The target is a metalloregulator ArsR/SmtB family transcription factor from Pseudomonadota.

Target sequence (its residues carry no prefix): MDMKQMEKNSAQAVTVLKAMANERRLQILCLLLETELSVGQLSQQLDLSQSALSQHLAWLRRDGLVDTRKEAQTVYYSLKSREVKALIAVLHQLYCE

Starting antibody Fv (heavy chain H: and light chain L:, each numbered sequentially): VH: EVQLVQSGAEVKKPGASVKVSCKASGYTFTNYYIHWVRQAPGQGLEWMGRILGGSGNINYAQKFQGRVTMTRDTSISTAYMELSRLRSDDTAVYYCARSSLGYWGQGTLVTVSS VL: QSVLTQPPSVSEAPRQRVTISCSGSSSKMADYVFHWYQQLPGKAPKLLIYYDVARAAGVSDRFSGSKSGTSASLAISGLQSEDEADYYCAAQDSSDGTWVFGGGTKLTVL

Computed backbone of the complex, before any changes:
Amino acid sequence: MDMKQMEKNSAQAVTVLKAMANERRLQILCLLLETELSVGQLSQQLDLSQSALSQHLAWLRRDGLVDTRKEAQTVYYSLKSREVKALIAVLHQLYCE
Amino acid sequence: EVQLVQSGAEVKKPGASVKVSCKASGYTFTNYYIHWVRQAPGQGLEWMGRILGGSGNINYAQKFQGRVTMTRDTSISTAYMELSRLRSDDTAVYYCARSSLGYWGQGTLVTVSS
Amino acid sequence: QSVLTQPPSVSEAPRQRVTISCSGSSSKMADYVFHWYQQLPGKAPKLLIYYDVARAAGVSDRFSGSKSGTSASLAISGLQSEDEADYYCAAQDSSDGTWVFGGGTKLTVL
Repeated sequence: MDMKQMEKNSAQAVTVLKAMANERRLQILCLLLETELSVGQLSQQLDLSQSALSQHLAWLRRDGLVDTRKEAQTVYYSLKSREVKALIAVLHQLYCE
Repeated sequence: EVQLVQSGAEVKKPGASVKVSCKASGYTFTNYYIHWVRQAPGQGLEWMGRILGGSGNINYAQKFQGRVTMTRDTSISTAYMELSRLRSDDTAVYYCARSSLGYWGQGTLVTVSS
Repeated sequence: QSVLTQPPSVSEAPRQRVTISCSGSSSKMADYVFHWYQQLPGKAPKLLIYYDVARAAGVSDRFSGSKSGTSASLAISGLQSEDEADYYCAAQDSSDGTWVFGGGTKLTVL
């Protein structure tokens, strides 16, 4: 891997790590492992205000960690990339069991 | 404790349908997928499809599209798989499993014979 | 159609290390996630490794998973007689939610 590619890969990885470096965002990502959940389901599971949850979800969307799917009036969230899924699975293995 | 308990073994004739149930307990049923995987005698595992407990969103394996119907009843935390127009090579143990297939039911033997 | 190819059988001596391969048929499978399952005779499969590398709860660190391109590998170190089983890889297409299993590998500990 040449130096330009290593710098690009590191920047991408740092973006993901920074987005995960918050207790609530990490909890959201762990809950989304293996499934998709609505905003209502996430709010209930985390006991978070709607405004706090929306801010965290906006960060995760902006940085490409989650995808959305609309069904009628409901928005469902899921993990977006293979790398995010693998990282969250390992973190879940180490800390969330 | 997460448990998936399936309905009992069935014997069917070719051309019939079979419906296998999978009752879940020990977790929030609506948060997770239930997958259906079958295994013919002496053969490997074959993924048939999945259904999300809450939304009912479904993905079928292409091989079974048109013959398989997956449903669920959230009031009793139960998923169902129905396979129609049965033939002898549908003889298999049918499993339900949760999400990344980390929790499996005990399996349901379906025998298709004349 | 996406296909996963595993060797039909592998064998190795006790306390040694074995690797089971799982080769994807399509370049699209570079973006898939891979899982590994152990199946003892007469039992339902048991999850060992999910999302390429993560060990499931209660699984010994003798088991490890890796992925390179369209292929995945399961490594088992310190082989024990209890490891004799069938091993399946599975690949998951995250974009459309579909799964495929490999044909399985019978591990014999000699």

Every structure and change in binding here is predicted, not measured.

The first variant puts phenylalanine in place of H:Ser100, and predicted binding deteriorates sharply. The serine, in CDR-H3, rests against the target's Glu34 and hydrogen-bonds to it through both side chain and backbone. Phenylalanine adds bulk and has no hydroxyl, a likely problem beside a carboxylate, though the variant yields no reliable complex to inspect.

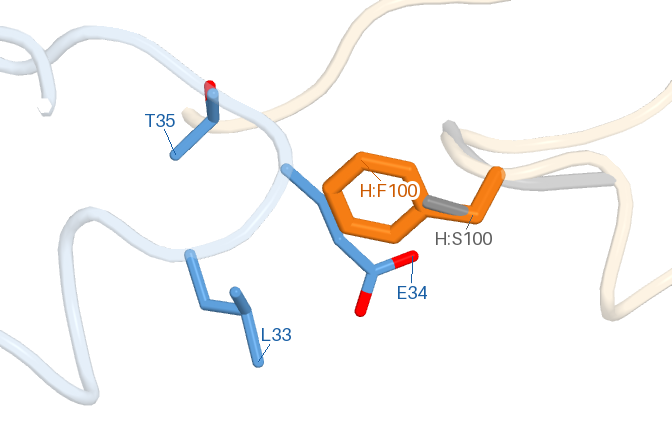
Phenylalanine in place of H:Ser100, overlaid on the earlier pose near Leu33, Glu34 and Thr35, with the old side chain gray, the new one orange and target residues blue. The close-ups each come from a single predicted structure, whose polar contacts are dashed; the discussion ignores those that don't recur across predictions.

With glutamate in place of L:Gln92, predicted affinity rises. Neither side chain keeps a steady contact with the target from this CDR-L3 position, so the contacts don't explain the gain. The variant becomes the working design.

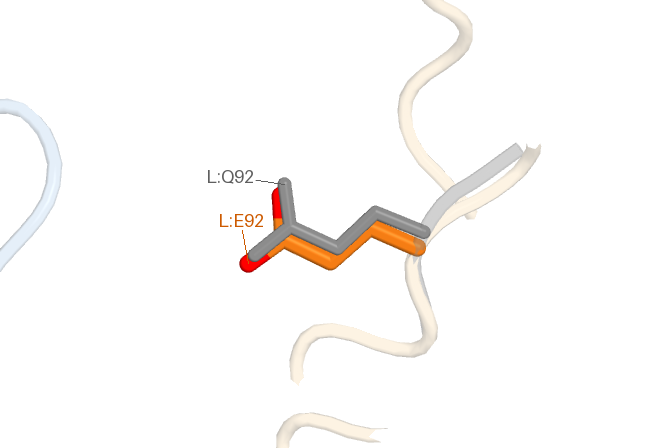
Glutamate in place of L:Gln92, with no target residue near enough to draw.

After arginine goes in place of H:Tyr32 and phenylalanine in place of H:Leu52, modelled affinity decreases. The tyrosine only grazed Thr35, whereas arginine hydrogen-bonds to the Leu33 backbone, and phenylalanine adds Tyr76 to leucine's contact with Glu36. But as neighboring contacts rearrange, H:Tyr33 leaves Thr35 and H:Ser99 loses its bond to the Glu34 backbone. Those losses may outweigh the gains, though neither swap can be singled out.

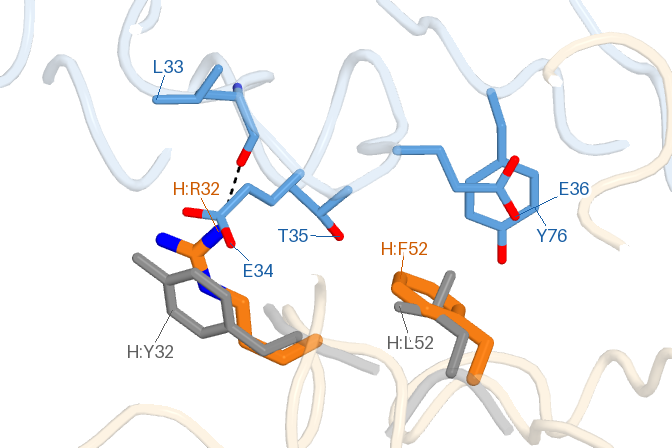
Arginine in place of H:Tyr32 and phenylalanine in place of H:Leu52, with Leu33, Thr35, Glu36 and Tyr76.

Aspartate in place of L:Tyr32 looks binding-neutral in the prediction. Both residues only brush Arg82 from CDR-L1, so the ring apparently contributes little and the new charge finds no salt bridge. The working design stays as it is.

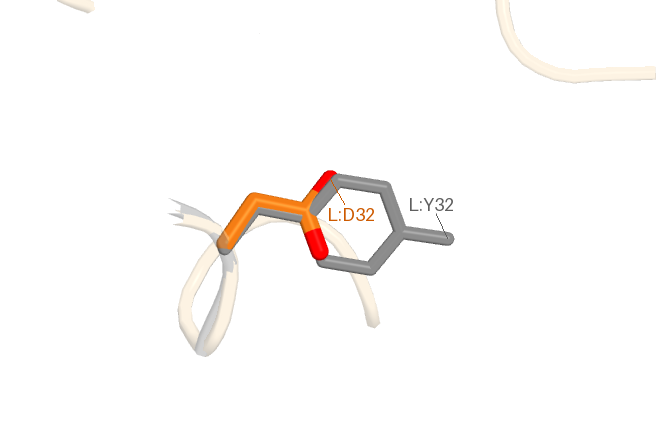
Aspartate in place of L:Tyr32, with no target residue near enough to draw.

With histidine in place of L:Tyr32 and alanine in place of L:Tyr51, predicted binding deteriorates badly. No dependable pose emerges. L:Tyr51, in CDR-L2, normally lies against Leu33, Glu34, Lys85, Ala86 and Ala89 and hydrogen-bonds to the Glu34 backbone. Alanine cannot fill that space, making it the likelier culprit, although histidine is not tested alone.

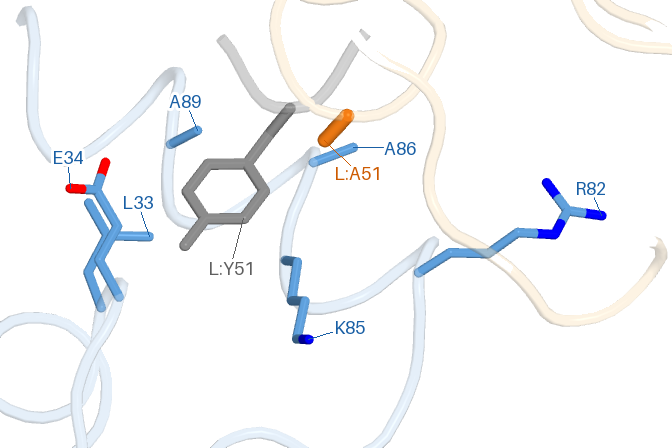
Alanine in place of L:Tyr51, with Leu33, Glu34, Lys85, Ala86 and Ala89.

With tyrosine in place of H:Ser55, computed affinity falls. The larger residue keeps this CDR-H2 position's contact with Tyr76 and also reaches Glu71, while H:Tyr33 gains a hydrogen bond to Glu36. The contacts offer no clear reason for the drop, a reminder that touching more of the target is not enough.

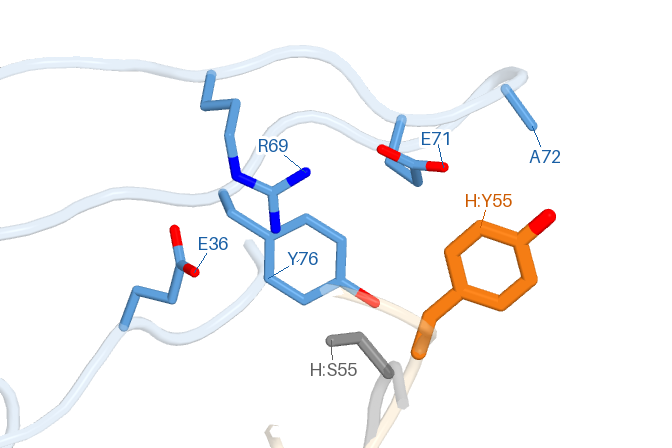
Tyrosine in place of H:Ser55, with Glu36, Glu71 and Tyr76.

Following lysine in place of H:Ser55 and asparagine in place of L:Tyr51, predicted affinity decreases steeply. The complex can no longer be placed with confidence. Lysine brings length and charge to serine's spot beside Tyr76, and asparagine is probably too small and polar to cover the tyrosine's patch. Either could contribute.

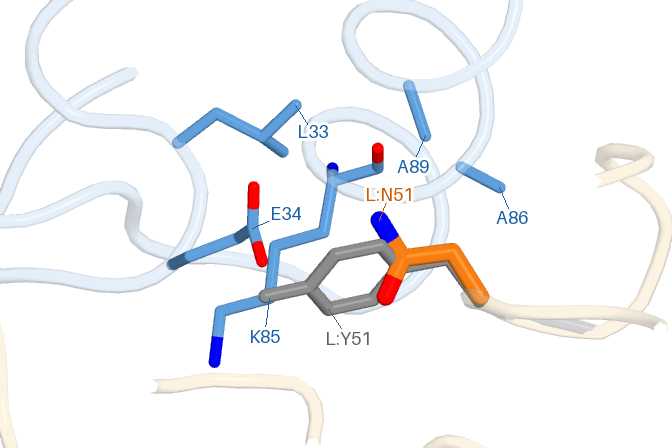
Asparagine in place of L:Tyr51, overlaid on the earlier pose near Leu33, Glu34, Lys85, Ala86 and Ala89.

Leucine in place of L:Ala54 seems to hurt modelled binding. Both residues sit against Ala89 and Val90 on a target helix. L:Ser94 gains a backbone bond to Lys85, but H:Thr30 and H:Asn31 lose their hydrogen bonds to Gln41, and L:Tyr51 loses its bond to Glu34. The extra bulk may nudge the whole antibody out of position.

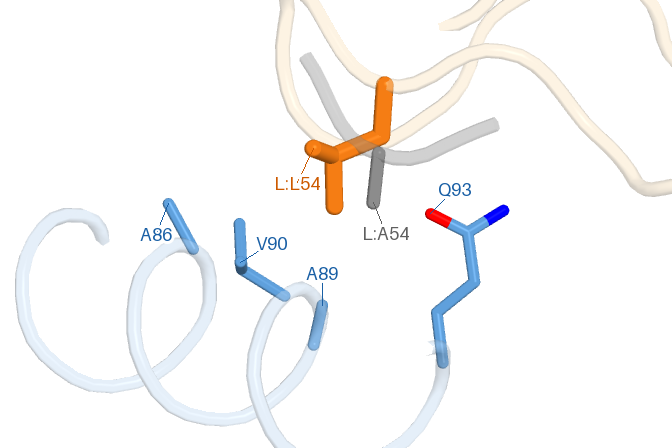
Leucine in place of L:Ala54, with Ala86, Ala89, Val90 and Gln93.

Given isoleucine in place of H:Leu52 and glutamine in place of H:Ser55, predicted binding deteriorates. Isoleucine hardly reaches Glu36, where leucine rested, while glutamine hydrogen-bonds to it and stays against Tyr76. Farther away, the bonds from H:Asn31 to Gln41 and from the L:Arg55 backbone to Gln93 disappear, suggesting that the pair disturbs the wider fit.

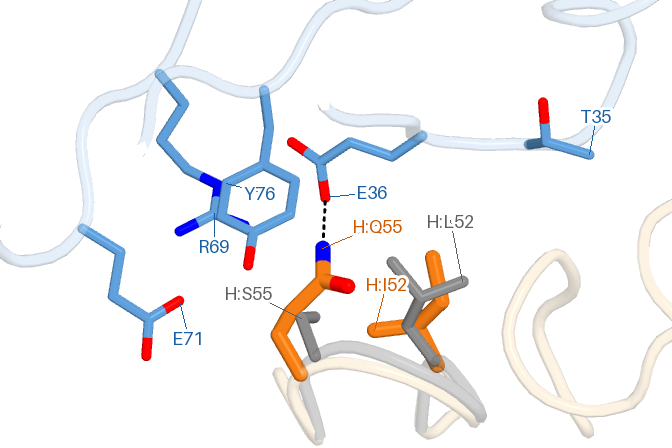
Isoleucine in place of H:Leu52 and glutamine in place of H:Ser55, with Thr35, Glu36 and Tyr76.

With lysine in place of L:Tyr51, expected affinity falls a long way. There is no credible pose, and this time a single swap is responsible. A flexible, charged chain is probably a poor substitute for a flat ring lying against Leu33, Ala86 and Ala89, especially with Lys85 nearby.

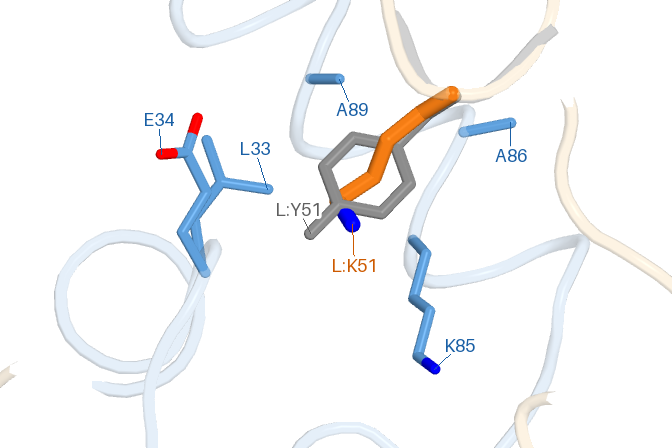
Lysine in place of L:Tyr51, with Leu33, Glu34, Lys85, Ala86 and Ala89.

After aspartate goes in place of L:Tyr32 and asparagine in place of L:Val33, predicted affinity increases. The aspartate still only brushes Arg82. Valine simply leaned on Arg82, but asparagine's amide also hydrogen-bonds to that residue's backbone, and the side chain reaches Lys85. Since the aspartate was neutral alone, asparagine probably supplies the gain. Both swaps enter the working design.

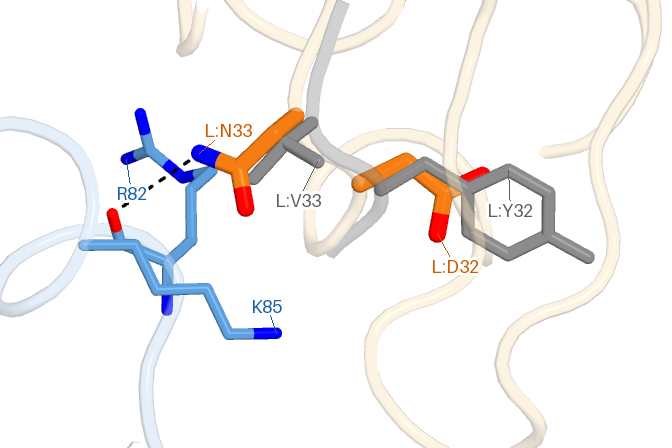
Aspartate in place of L:Tyr32 and asparagine in place of L:Val33, with Arg82 and Lys85.

Asparagine in place of H:Leu52 seems to help computed binding. Leucine's packing against Glu36 gives way to a hydrogen bond with Thr35, and nearby H:Ser55 now bonds to Glu36. A compact polar residue appears to suit this polar loop better than a greasy one. The swap joins the working design.

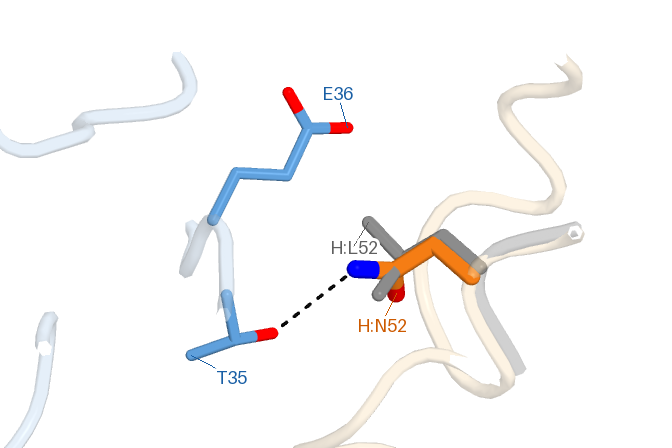
Asparagine in place of H:Leu52, with Thr35 and Glu36.

With valine in place of H:Tyr33 and tyrosine in place of L:Ala30, predicted binding deteriorates severely. Valine only skims Glu34 and Thr35, losing the ring's packing on Thr35. The new tyrosine keeps alanine's backbone bond to Arg82, but the salt bridge from L:Asp52 to Arg82 is gone. Both chains give something up, so the cost cannot be assigned to one swap.

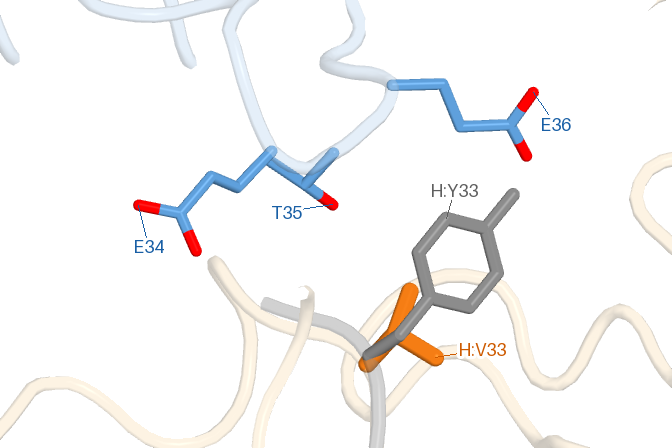
Valine in place of H:Tyr33, with Glu34, Thr35 and Glu36.

With aspartate in place of L:Tyr51, modelled affinity falls drastically. The variant has no trustworthy pose. Although Lys85 might seem a natural partner, aspartate puts a negative charge near Glu34 and gives up the ring's broad surface. With both charges now tried here, the missing ring looks like the common problem.

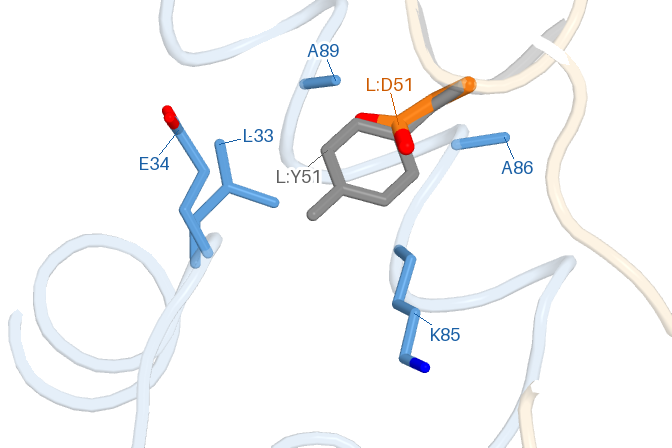
Aspartate in place of L:Tyr51, overlaid on the earlier pose near Leu33, Glu34, Lys85, Ala86 and Ala89.

Following lysine in place of H:Asn52 and valine in place of H:Ser55, predicted affinity decreases. Lysine trades the Thr35 bond for packing on Glu36 and a bond to its backbone. Valine stays against Tyr76 but cannot hydrogen-bond to Glu36 as serine did. H:Tyr32 takes over from H:Tyr33 at Thr35, and H:Asn57 leaves Arg69. Together the swaps appear to unsettle a well-matched polar patch.

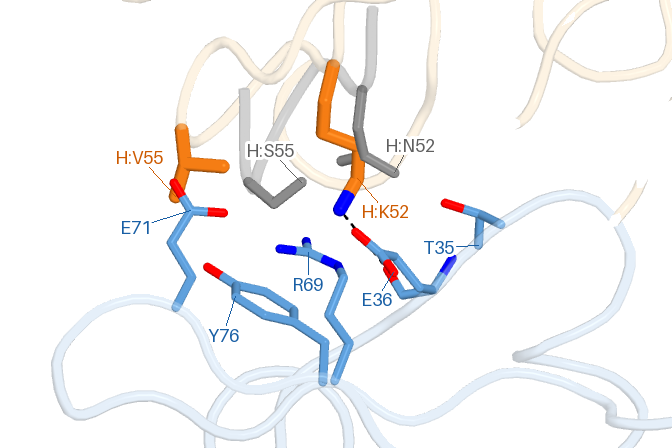
Lysine in place of H:Asn52 and valine in place of H:Ser55, with Thr35, Glu36, Arg69 and Tyr76.

Serine in place of L:Asp31 seems to make no real difference to predicted binding. Either residue makes only glancing contact with Arg82, so the negative charge is apparently doing little. The working design keeps its aspartate.

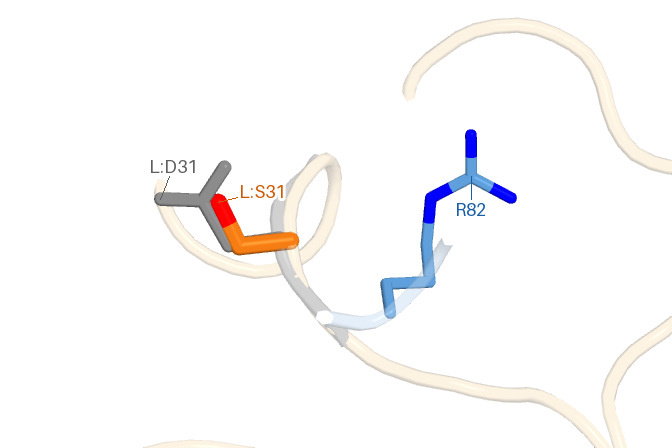
Serine in place of L:Asp31, with Arg82.

Given asparagine in place of H:Ser100 and leucine in place of L:Tyr51, computed binding deteriorates greatly. Asparagine touches Glu34 without serine's hydrogen bond. Leucine keeps Leu33, Lys85 and Ala89 but misses Glu34 and Ala86. Both swaps loosen the hold on Glu34, which may explain the size of the loss, though their shares are unknown.

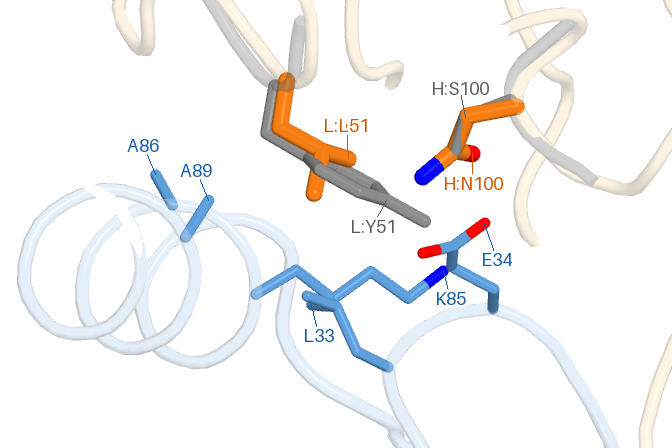
Asparagine in place of H:Ser100 and leucine in place of L:Tyr51, with Leu33, Glu34, Lys85, Ala86 and Ala89.

With phenylalanine in place of H:Tyr33 and tyrosine in place of H:Ser100, predicted affinity falls sharply. Phenylalanine still rests on Thr35, and the new tyrosine keeps a hydrogen bond to Glu34 while also reaching Leu33. These contacts don't account for the drop. Crowding at H:100 would fit the earlier phenylalanine result there, but the hydroxyl lost from H:33 could matter too.

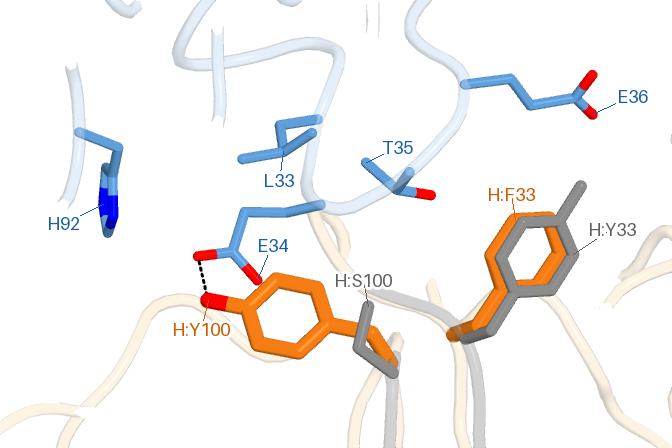
Phenylalanine in place of H:Tyr33 and tyrosine in place of H:Ser100, with Leu33, Glu34 and Thr35.

The best design overall carries H:Asn52, L:Asp32, L:Asn33 and L:Glu92. Its interface is modelled with confidence, and it is predicted to bind far better than the starting antibody.

Final sequence: VH: EVQLVQSGAEVKKPGASVKVSCKASGYTFTNYYIHWVRQAPGQGLEWMGRINGGSGNINYAQKFQGRVTMTRDTSISTAYMELSRLRSDDTAVYYCARSSLGYWGQGTLVTVSS VL: QSVLTQPPSVSEAPRQRVTISCSGSSSKMADDNFHWYQQLPGKAPKLLIYYDVARAAGVSDRFSGSKSGTSASLAISGLQSEDEADYYCAAEDSSDGTWVFGGGTKLTVL

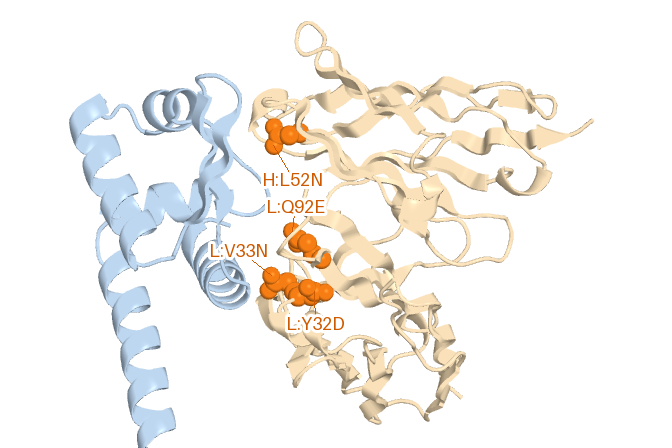
The final complex, with the target pale blue, the binder pale orange and the side chains that differ from the start as orange spheres.

The predictions favor a binder that holds both the target's loop from Leu33 to Leu37 and its helix from Arg82 to Gln93. Tyrosine at L:51 spans the two, and every variant lacking it fares far worse. Along the loop, they favor small polar side chains: H:Ser99 and H:Ser100 at Glu34, H:Asn52 at Thr35 and H:Ser55 at Glu36. H:Tyr33 packs on Thr35, while H:Thr30 and H:Asn31 bond to nearby Gln41.

Along the helix, the favored arrangement has an amide at L:33 bonding to the Arg82 backbone, a salt bridge from L:Asp52 to Arg82, and a small residue at L:54 against Ala89 and Val90. L:31 and L:32 tolerate change, and glutamate at L:92 helps for reasons the contacts don't reveal. The predictions argue against replacing the ring at L:51, adding bulk at H:100, H:55 or L:54, and gaining a local contact at the expense of hydrogen bonds elsewhere.